The target was a PNPLA domain-containing protein from Oscillospiraceae.

Target sequence: MKIGVALSGSGPGAQAAYAFADELMRCSVKIDLLSVTSLAAVSCMLWAKGLEPEEIHELMTLLEASHTPACGLRQIEKMGVFSPGAGCPLAVNSADIATGVTVIHTDQFHSDAWNLKTCPLAGNERAALIAAVSPYRDSPPLELDGMRLCDFSVRYGCPFFPLRMNAAEKILSVSFAGGASPAQIASSSLASLTGKNADLHYTVHLDDPEDPAGQIRNFVQENIVQIYHKMLF

Starting nanobody, numbered sequentially along the chain: QVQLVESGGGLVQAGGSLRLSCTASGRTFSDAIMAWFRQAPGKEREFLATVSWSNGRSYYMDSVKGRFTISRDKGKNTVYLQMDSLKPEDTAVYYCTALLSEDPDTNYWGQGTQVTVSS

Predicted starting complex, target first:
Amino acid sequence: MKIGVALSGSGPGAQAAYAFADELMRCSVKIDLLSVTSLAAVSCMLWAKGLEPEEIHELMTLLEASHTPACGLRQIEKMGVFSPGAGCPLAVNSADIATGVTVIHTDQFHSDAWNLKTCPLAGNERAALIAAVSPYRDSPPLELDGMRLCDFSVRYGCPFFPLRMNAAEKILSVSFAGGASPAQIASSSLASLTGKNADLHYTVHLDDPEDPAGQIRNFVQENIVQIYHKMLF
Amino acid sequence: QVQLVESGGGLVQAGGSLRLSCTASGRTFSDAIMAWFRQAPGKEREFLATVSWSNGRSYYMDSVKGRFTISRDKGKNTVYLQMDSLKPEDTAVYYCTALLSEDPDTNYWGQGTQVTVSS
Repeated sequence: MKIGVALSGSGPGAQAAYAFADELMRCSVKIDLLSVTSLAAVSCMLWAKGLEPEEIHELMTLLEASHTPACGLRQIEKMGVFSPGAGCPLAVNSADIATGVTVIHTDQFHSDAWNLKTCPLAGNERAALIAAVSPYRDSPPLELDGMRLCDFSVRYGCPFFPLRMNAAEKILSVSFAGGASPAQIASSSLASLTGKNADLHYTVHLDDPEDPAGQIRNFVQENIVQIYHKMLF
Repeated sequence: QVQLVESGGGLVQAGGSLRLSCTASGRTFSDAIMAWFRQAPGKEREFLATVSWSNGRSYYMDSVKGRFTISRDKGKNTVYLQMDSLKPEDTAVYYCTALLSEDPDTNYWGQGTQVTVSS
């Protein structure tokens, strides 16, 4: 069984989005490709590089305290945490603001089609995350090859494209919803609607920011029987 | 309605074994997913193992893989958890759950059975 998981969103809890994937694997749900965008992508990258939950928490705290997301990501990169690690295969999704051309940073497959391009993830982690989180906290898009890349979910919602390209047999989609601005509400609604392309979709709302990783793990535990039903049985 | 009744809990010494049973009353399972959870004092409820009623395929939480075995007996309308090489940290209330394919929005829960592992 080839299983893909899509994690997206910048609402409360997204900083600990990795915990969803980590808890699935602790429950013997193997993830063949993790496809991410938005703030959720940052903690997932750190997890995929082999960092422990405590380190991820500290680095996500540093990111949120930084003047800009780009500044925080630069500091994280300088600490050497993006060195190659044996982790879950990852695809980081972004899209060009003007044309909607999709750019996927991944090492799992290649495409140079005019409307969907891949870039190597190894060696480009910071750039991939800068693109994926824009415009979170007013961060500017990533300039790449004449494109201006931003959060894939703003235009397309659920980042399931890489999972289809990797021939996933079952897709689980999770969006971290929240925020009160019209743009945040619209993005969450789009992720939920396009999440219907998955075999199972959850929208996670965390109203209490105390221990978001623990709350996400509890969410997985409370839904694990349904996850087995839809994904594995 | 399905009612689940756990049995087989008790006190056992570390290194010992115990078999828990969960019997459905009220009707026979036709197509269900059965699972065992546990809850230690002061901790959140934790998934352990699951089995498909129809085909017997099973999955385990990594922490119990190799020590615990879930199984079912269709003739007795019963699901089992065989627990071997028990440790004091396995001390908890153990719960059986069922999710029926015809009612996938409702998990049925048993009352729980206490397992205490002495050092």

All structures and binding effects described here were computed, and experiments might show otherwise.

The first step was Asn107→Thr, in CDR3 of the binder. The complex bearing this swap was predicted to be much looser than that of the starting design, which remained the incumbent. Asn107 had only grazed the target's Glu222, yet with threonine there the binder could not be placed reliably. Threonine branches close to the backbone and may have disturbed the loop, but so faint a contact did not explain the loss.

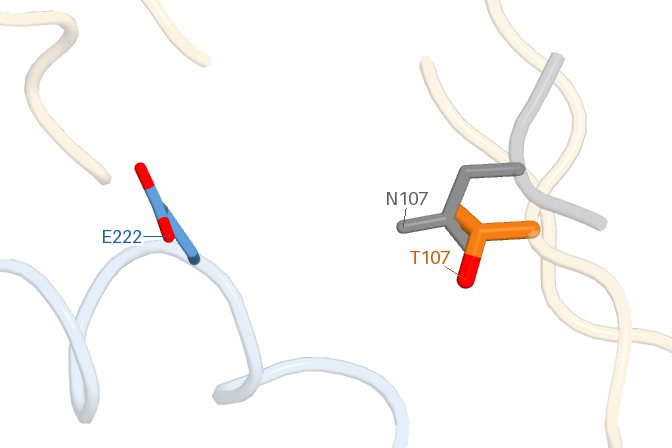
Asn107→Thr near the target's Glu222, with the old side chain in gray, the new one in orange and target residues in blue. These views use one predicted model apiece and draw its polar contacts as dashes; the discussion ignores those that don't recur across predictions.

Thr97→Leu, at the base of CDR3, appeared in the model to have no real effect on binding, and it was not kept. Threonine had brushed Val225, on the target's C-terminal helix, whereas the longer leucine rested against it. Although the two hydrophobic side chains were well matched, the fuller contact brought no evident benefit.

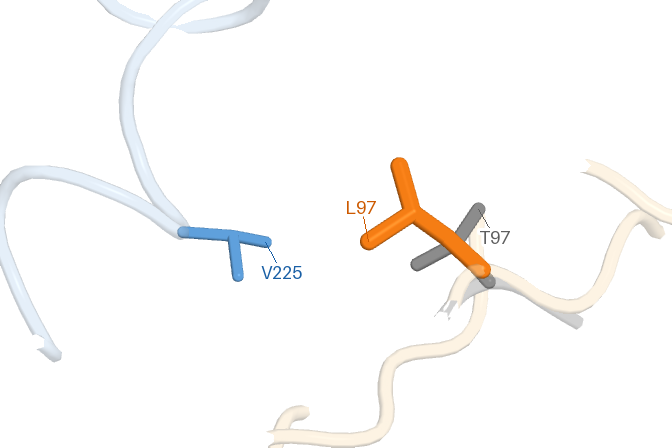
Thr97→Leu beside the target's Val225.

Predicted binding after Leu99→Val was much weaker, and the incumbent stood. Leu99, also in CDR3, had lain against the target's Val225 and His229, a helical turn apart. The valine variant had no dependable bound arrangement. Valine is hydrophobic too, but it is shorter and branches earlier, so it probably could not span the same patch.

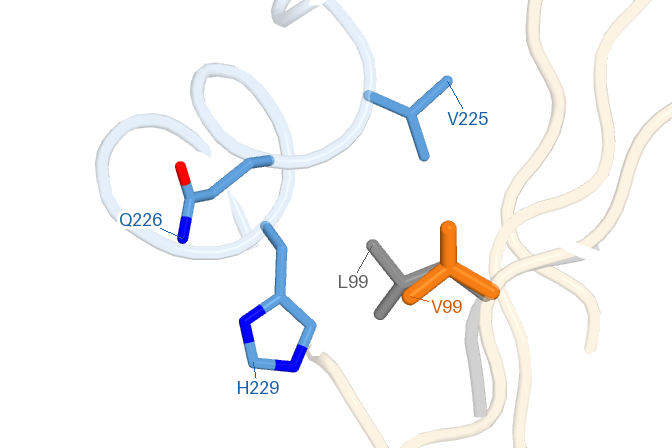
Leu99→Val with the target's Val225, Gln226 and His229.

The next step combined Arg57→Lys + Asn107→Leu. The resulting complex was predicted to be tighter, and this variant became the incumbent. In CDR2, Lys57 lay against the target's terminal Phe233 as arginine had, preserving a long, positively charged side chain. In CDR3, Leu107 exchanged the marginal contact with Glu222 for hydrophobic packing against Val225. That new contact offered a plausible explanation, but neither swap was tested alone, so the gain belonged to the pair.

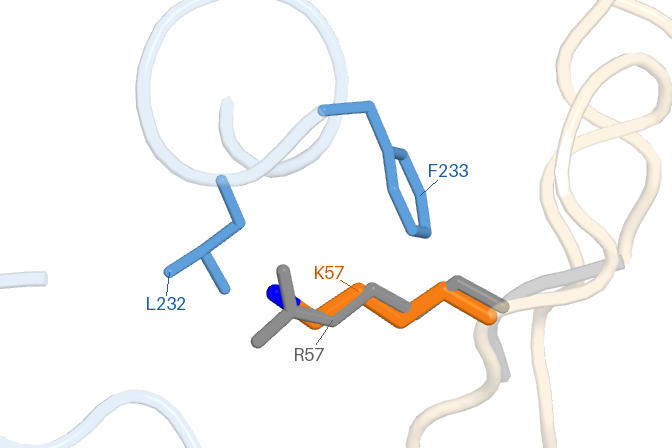
Arg57→Lys beside the target's Leu232 and Phe233.

Thr106→Ile appeared to leave modelled binding about where it was, and it was set aside. Although this CDR3 position adjoined Leu107, neither threonine nor isoleucine made a lasting contact with the target. The added hydrophobic surface presumably had nothing to bury itself against.

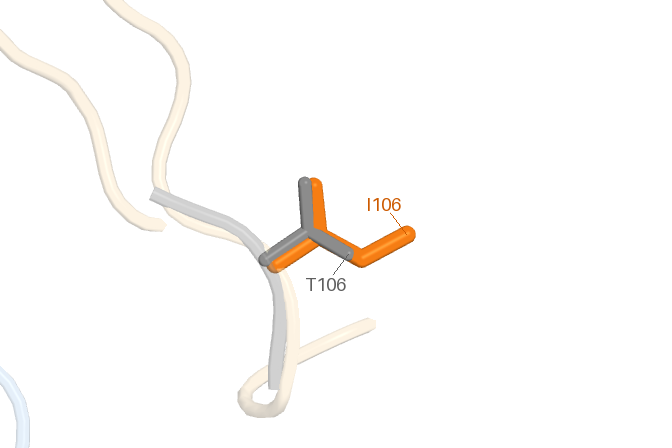
Thr106→Ile, with no target residue close enough to be drawn.

Binding after Lys57→Arg + Tyr59→Asn was computed to be far weaker, and both swaps were discarded. In the incumbent's CDR2, Lys57 had touched the target's Phe233, while the Tyr59 ring had nestled against Tyr228, Leu232 and Phe233. The variant yielded no convincing complex. Because the starting design had accommodated Arg57, replacing the broad ring with a small polar amide was the likelier cause, though this step did not separate the two.

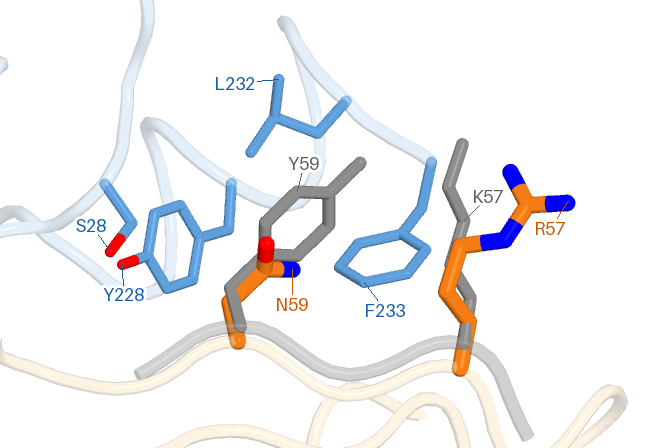
Lys57→Arg + Tyr59→Asn with the target's Ser28, Tyr228, Leu232 and Phe233.

With Pro104→Ala, the modelled complex was about as tight as that of the incumbent, which was retained. Proline at this CDR3 position had only skimmed the target's Gln226, and alanine was similarly peripheral to Gln226 and His229. Neither the proline ring nor its restraint on the backbone seemed essential in this design.

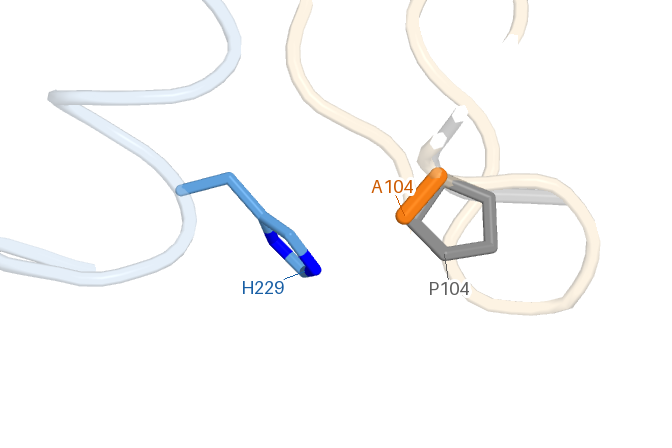
Pro104→Ala near the target's His229.

Thr50→Lys appeared to impair predicted binding severely, and it was dropped. Thr50, in CDR2, had been tucked against the target's Tyr228 and Phe233, and with lysine the model found no reliable way to seat the binder. A long, charged side chain probably lacked both room and access to water among these aromatic rings.

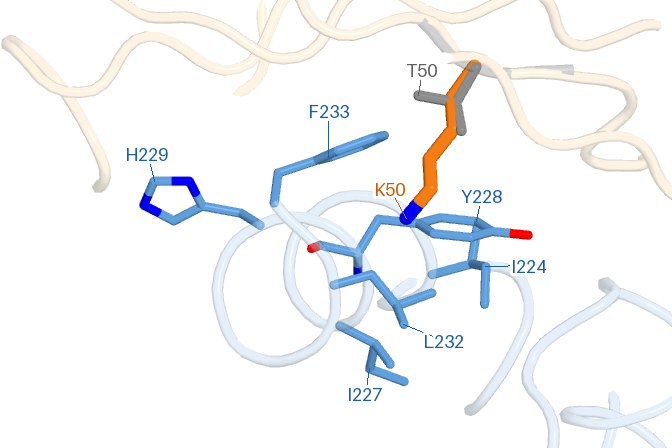
Thr50→Lys, laid onto the earlier design's pose, with the target's Ile224, Ile227, Tyr228, His229, Leu232 and Phe233.

Expected binding after Tyr59→Arg was far weaker, leaving the incumbent unchanged. The tyrosine's contacts with the target's Tyr228, Leu232 and Phe233 gave way to an uncertain placement of the whole binder. This time position 59 had changed alone. Together with the earlier asparagine variant, the result suggested that this hydrophobic patch needed an aromatic face, which neither a short polar group nor a long charged one could supply.

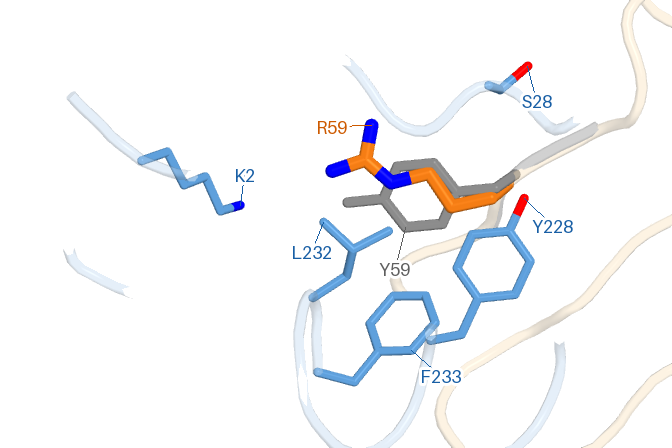
Tyr59→Arg with the target's Lys2, Ser28, Tyr228, Leu232 and Phe233.

The complex bearing Lys57→Phe was predicted to be much looser than with the incumbent, so lysine stayed. Lys57 had rested on the target's Phe233, and although a second ring might in principle have stacked there, no well-defined complex emerged. Lysine and arginine, both compatible with a bound pose, are flexible and positively charged. Either property may have mattered beside the end of the target chain, though the contacts did not show which.

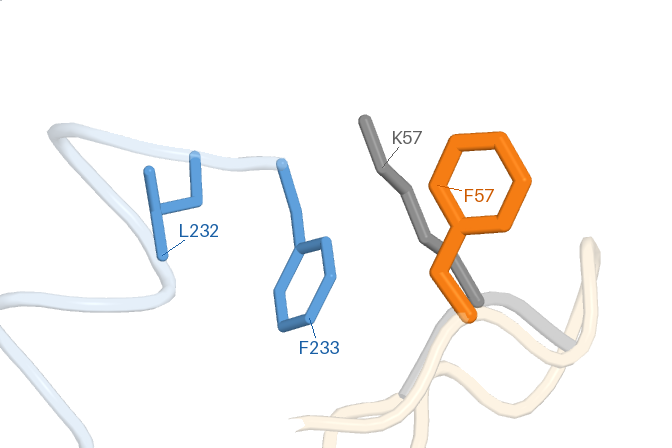
Lys57→Phe beside the target's Leu232 and Phe233.

Leu107→Phe appeared to weaken computed binding sharply, and it was not adopted. Phenylalanine still lay against the target's Val225, as leucine had, so the contacts alone did not account for the drop. Given the earlier result with threonine, the position seemed sensitive to shape. A rigid ring may have been too bulky where leucine, like the original asparagine, was of moderate size and branched away from the backbone.

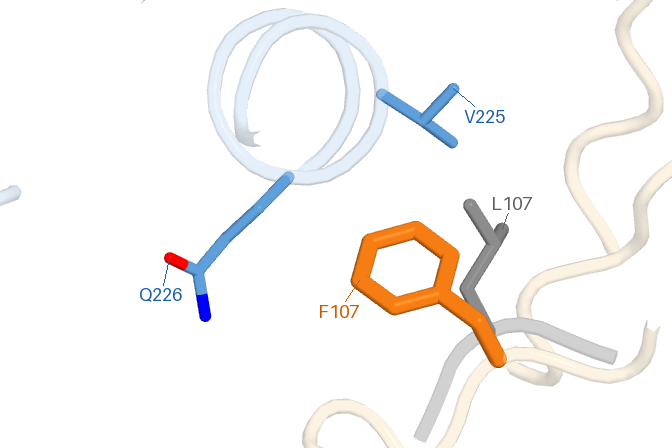
Leu107→Phe with the target's Val225 and Gln226.

Predicted binding after Ile33→Glu was stronger, and the variant took over as incumbent. Ile33, in CDR1, had made nonpolar contacts with the target's Val225, His229 and Phe233. Glutamate gave up Val225 but stayed against the other two and formed a hydrogen bond to His229. The binder's CDR3 also engaged the target's Gln226, with Leu99 packing against it and both the Pro104 backbone and Asp105 hydrogen bonding to it. The gain probably came from satisfying these polar groups on an otherwise hydrophobic stretch of helix.

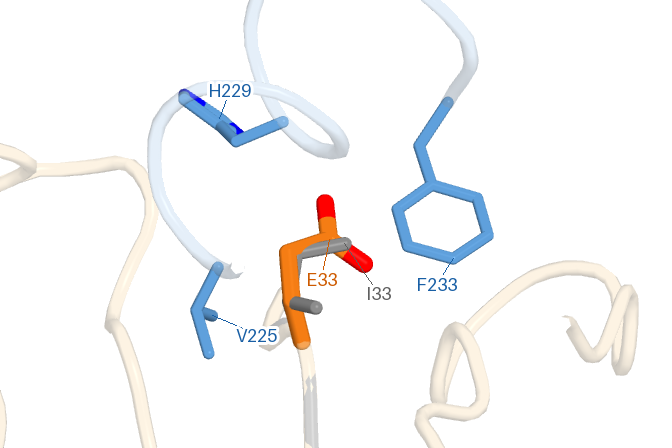
Ile33→Glu with the target's Val225, His229 and Phe233.

With Asn55→Tyr, the complex was expected to be far looser, and the incumbent was kept. Asn55, in CDR2, had no persistent contact with the target, yet the tyrosine variant could not be positioned with any confidence. The contacts offered no explanation. Asparagine often supports tight turns, so the swap may have distorted the loop that presented the binder's Ser52 and Lys57 to the target's Phe233.

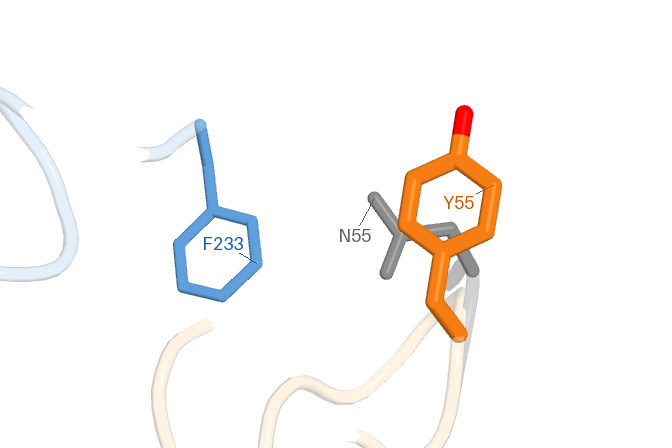
Asn55→Tyr near the target's Phe233.

Ser52→Arg appeared to impair modelled binding greatly, and it was rejected. Like the serine, arginine at this CDR2 position lay against the target's Phe233, and it added a hydrogen bond to His229. However, the bond between the binder's Asp105 and the target's Gln226 disappeared. The much larger side chain may have crowded the interface and displaced CDR3, at a cost that its own new bond did not repay.

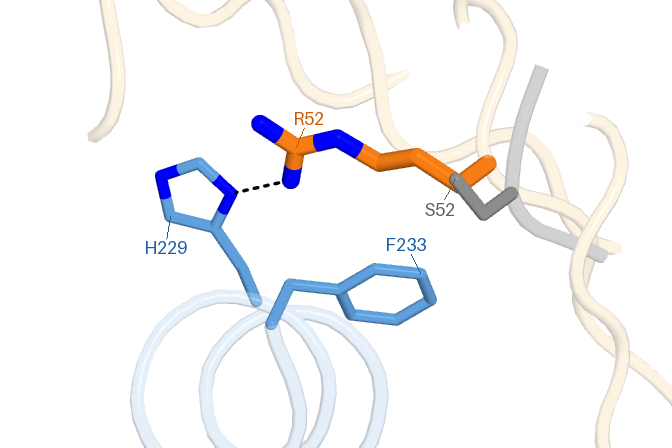
Ser52→Arg with the target's His229 and Phe233.

Binding after Glu33→Thr was computed to be stronger, and this variant became the incumbent. Threonine kept the hydrogen bond to the target's His229 and the packing against His229 and Phe233, while recovering contact with Val225. In CDR3, Ser101 gained a hydrogen bond to His229 and Pro104 settled against the target's Lys230, although the framework's Asp62 lost its packing against the target's Arg26. Threonine seemed to unite the branched shape of isoleucine with the hydrogen bonding of glutamate, without placing a charge in the interface.

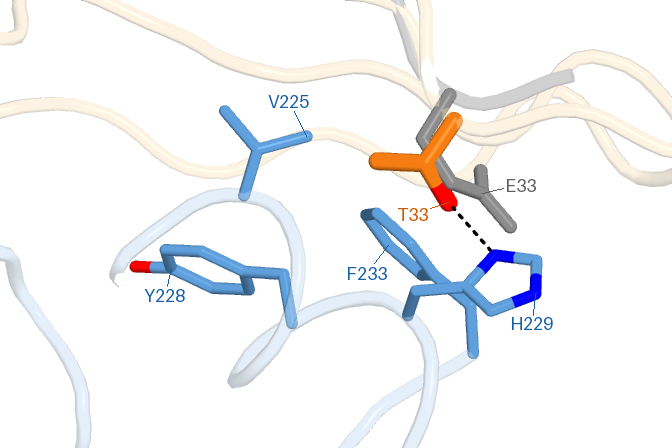
Glu33→Thr with the target's Val225, Tyr228, His229 and Phe233.

The complex bearing Thr33→Ile + Leu99→Phe was predicted to be much looser, and neither swap was carried forward. Thr33 and Leu99 had both contacted the target's Val225 and His229, and changing them left no credible bound arrangement. Isoleucine could not hydrogen bond to His229, while phenylalanine may have overfilled the space beside the helix. Earlier designs had accommodated Ile33, which cast suspicion on Phe99, but the effects were not separated.

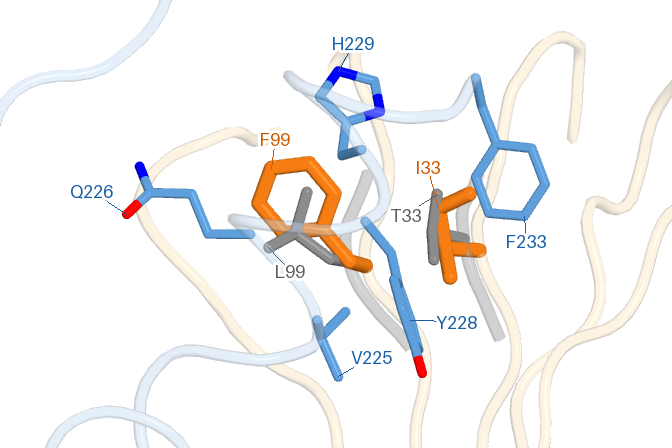
Thr33→Ile + Leu99→Phe with the target's Val225, Gln226, Tyr228, His229 and Phe233.

The best design overall carried Ile33→Thr + Arg57→Lys + Asn107→Leu. Its interface was modelled with confidence, and its predicted binding was far stronger than that of the starting nanobody.

Final sequence: QVQLVESGGGLVQAGGSLRLSCTASGRTFSDATMAWFRQAPGKEREFLATVSWSNGKSYYMDSVKGRFTISRDKGKNTVYLQMDSLKPEDTAVYYCTALLSEDPDTLYWGQGTQVTVSS

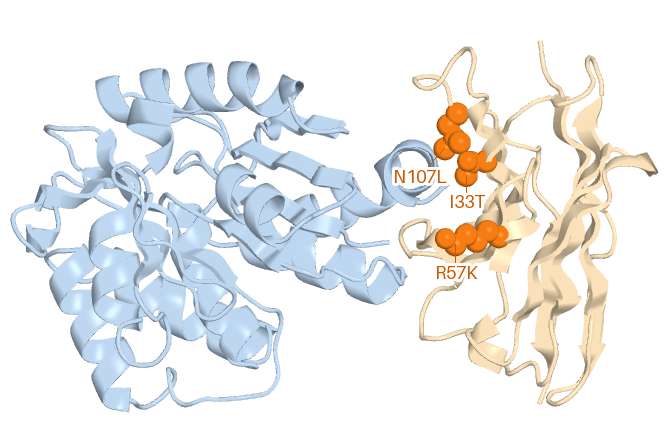
The whole final complex, with the target in pale blue, the binder in pale orange and the side chains that differ from the start as orange spheres.

Taken together, the predictions favored a binder that covered the target's C-terminal helix with closely fitted side chains. Around the target's Val225, they favored medium-sized aliphatic residues, with leucine at binder positions 99 and 107. The patch formed by Tyr228, Leu232 and Phe233 was best served by aromatic Tyr59, small Thr50 and Ser52, and flexible, positively charged Lys57. The target's His229 and Gln226 called for hydrogen bonding partners, supplied by Thr33 and Ser101 for the former and by Asp105 and the Pro104 backbone for the latter.

The binder's framework completed the interface, although no swap tested it. Phe37 and Phe47 covered the target's Ile224 and its neighbors, Glu44 met Asn218, and Met61 lay against Arg26 and Cys27. The backbones of Phe47, Tyr60 and Asp62 hydrogen bonded to the target's Gln221, Ser28 and Arg26, respectively.

The predictions disfavored long, charged side chains at binder positions 50, 52 and 59, aromatic rings at 55, 57 and 107, and short, branched residues at 99 and 107. Extra hydrophobic bulk at 97 or 106 offered no advantage. What they favored was a compact fit that paired the helix's polar groups while keeping its hydrophobic surface covered.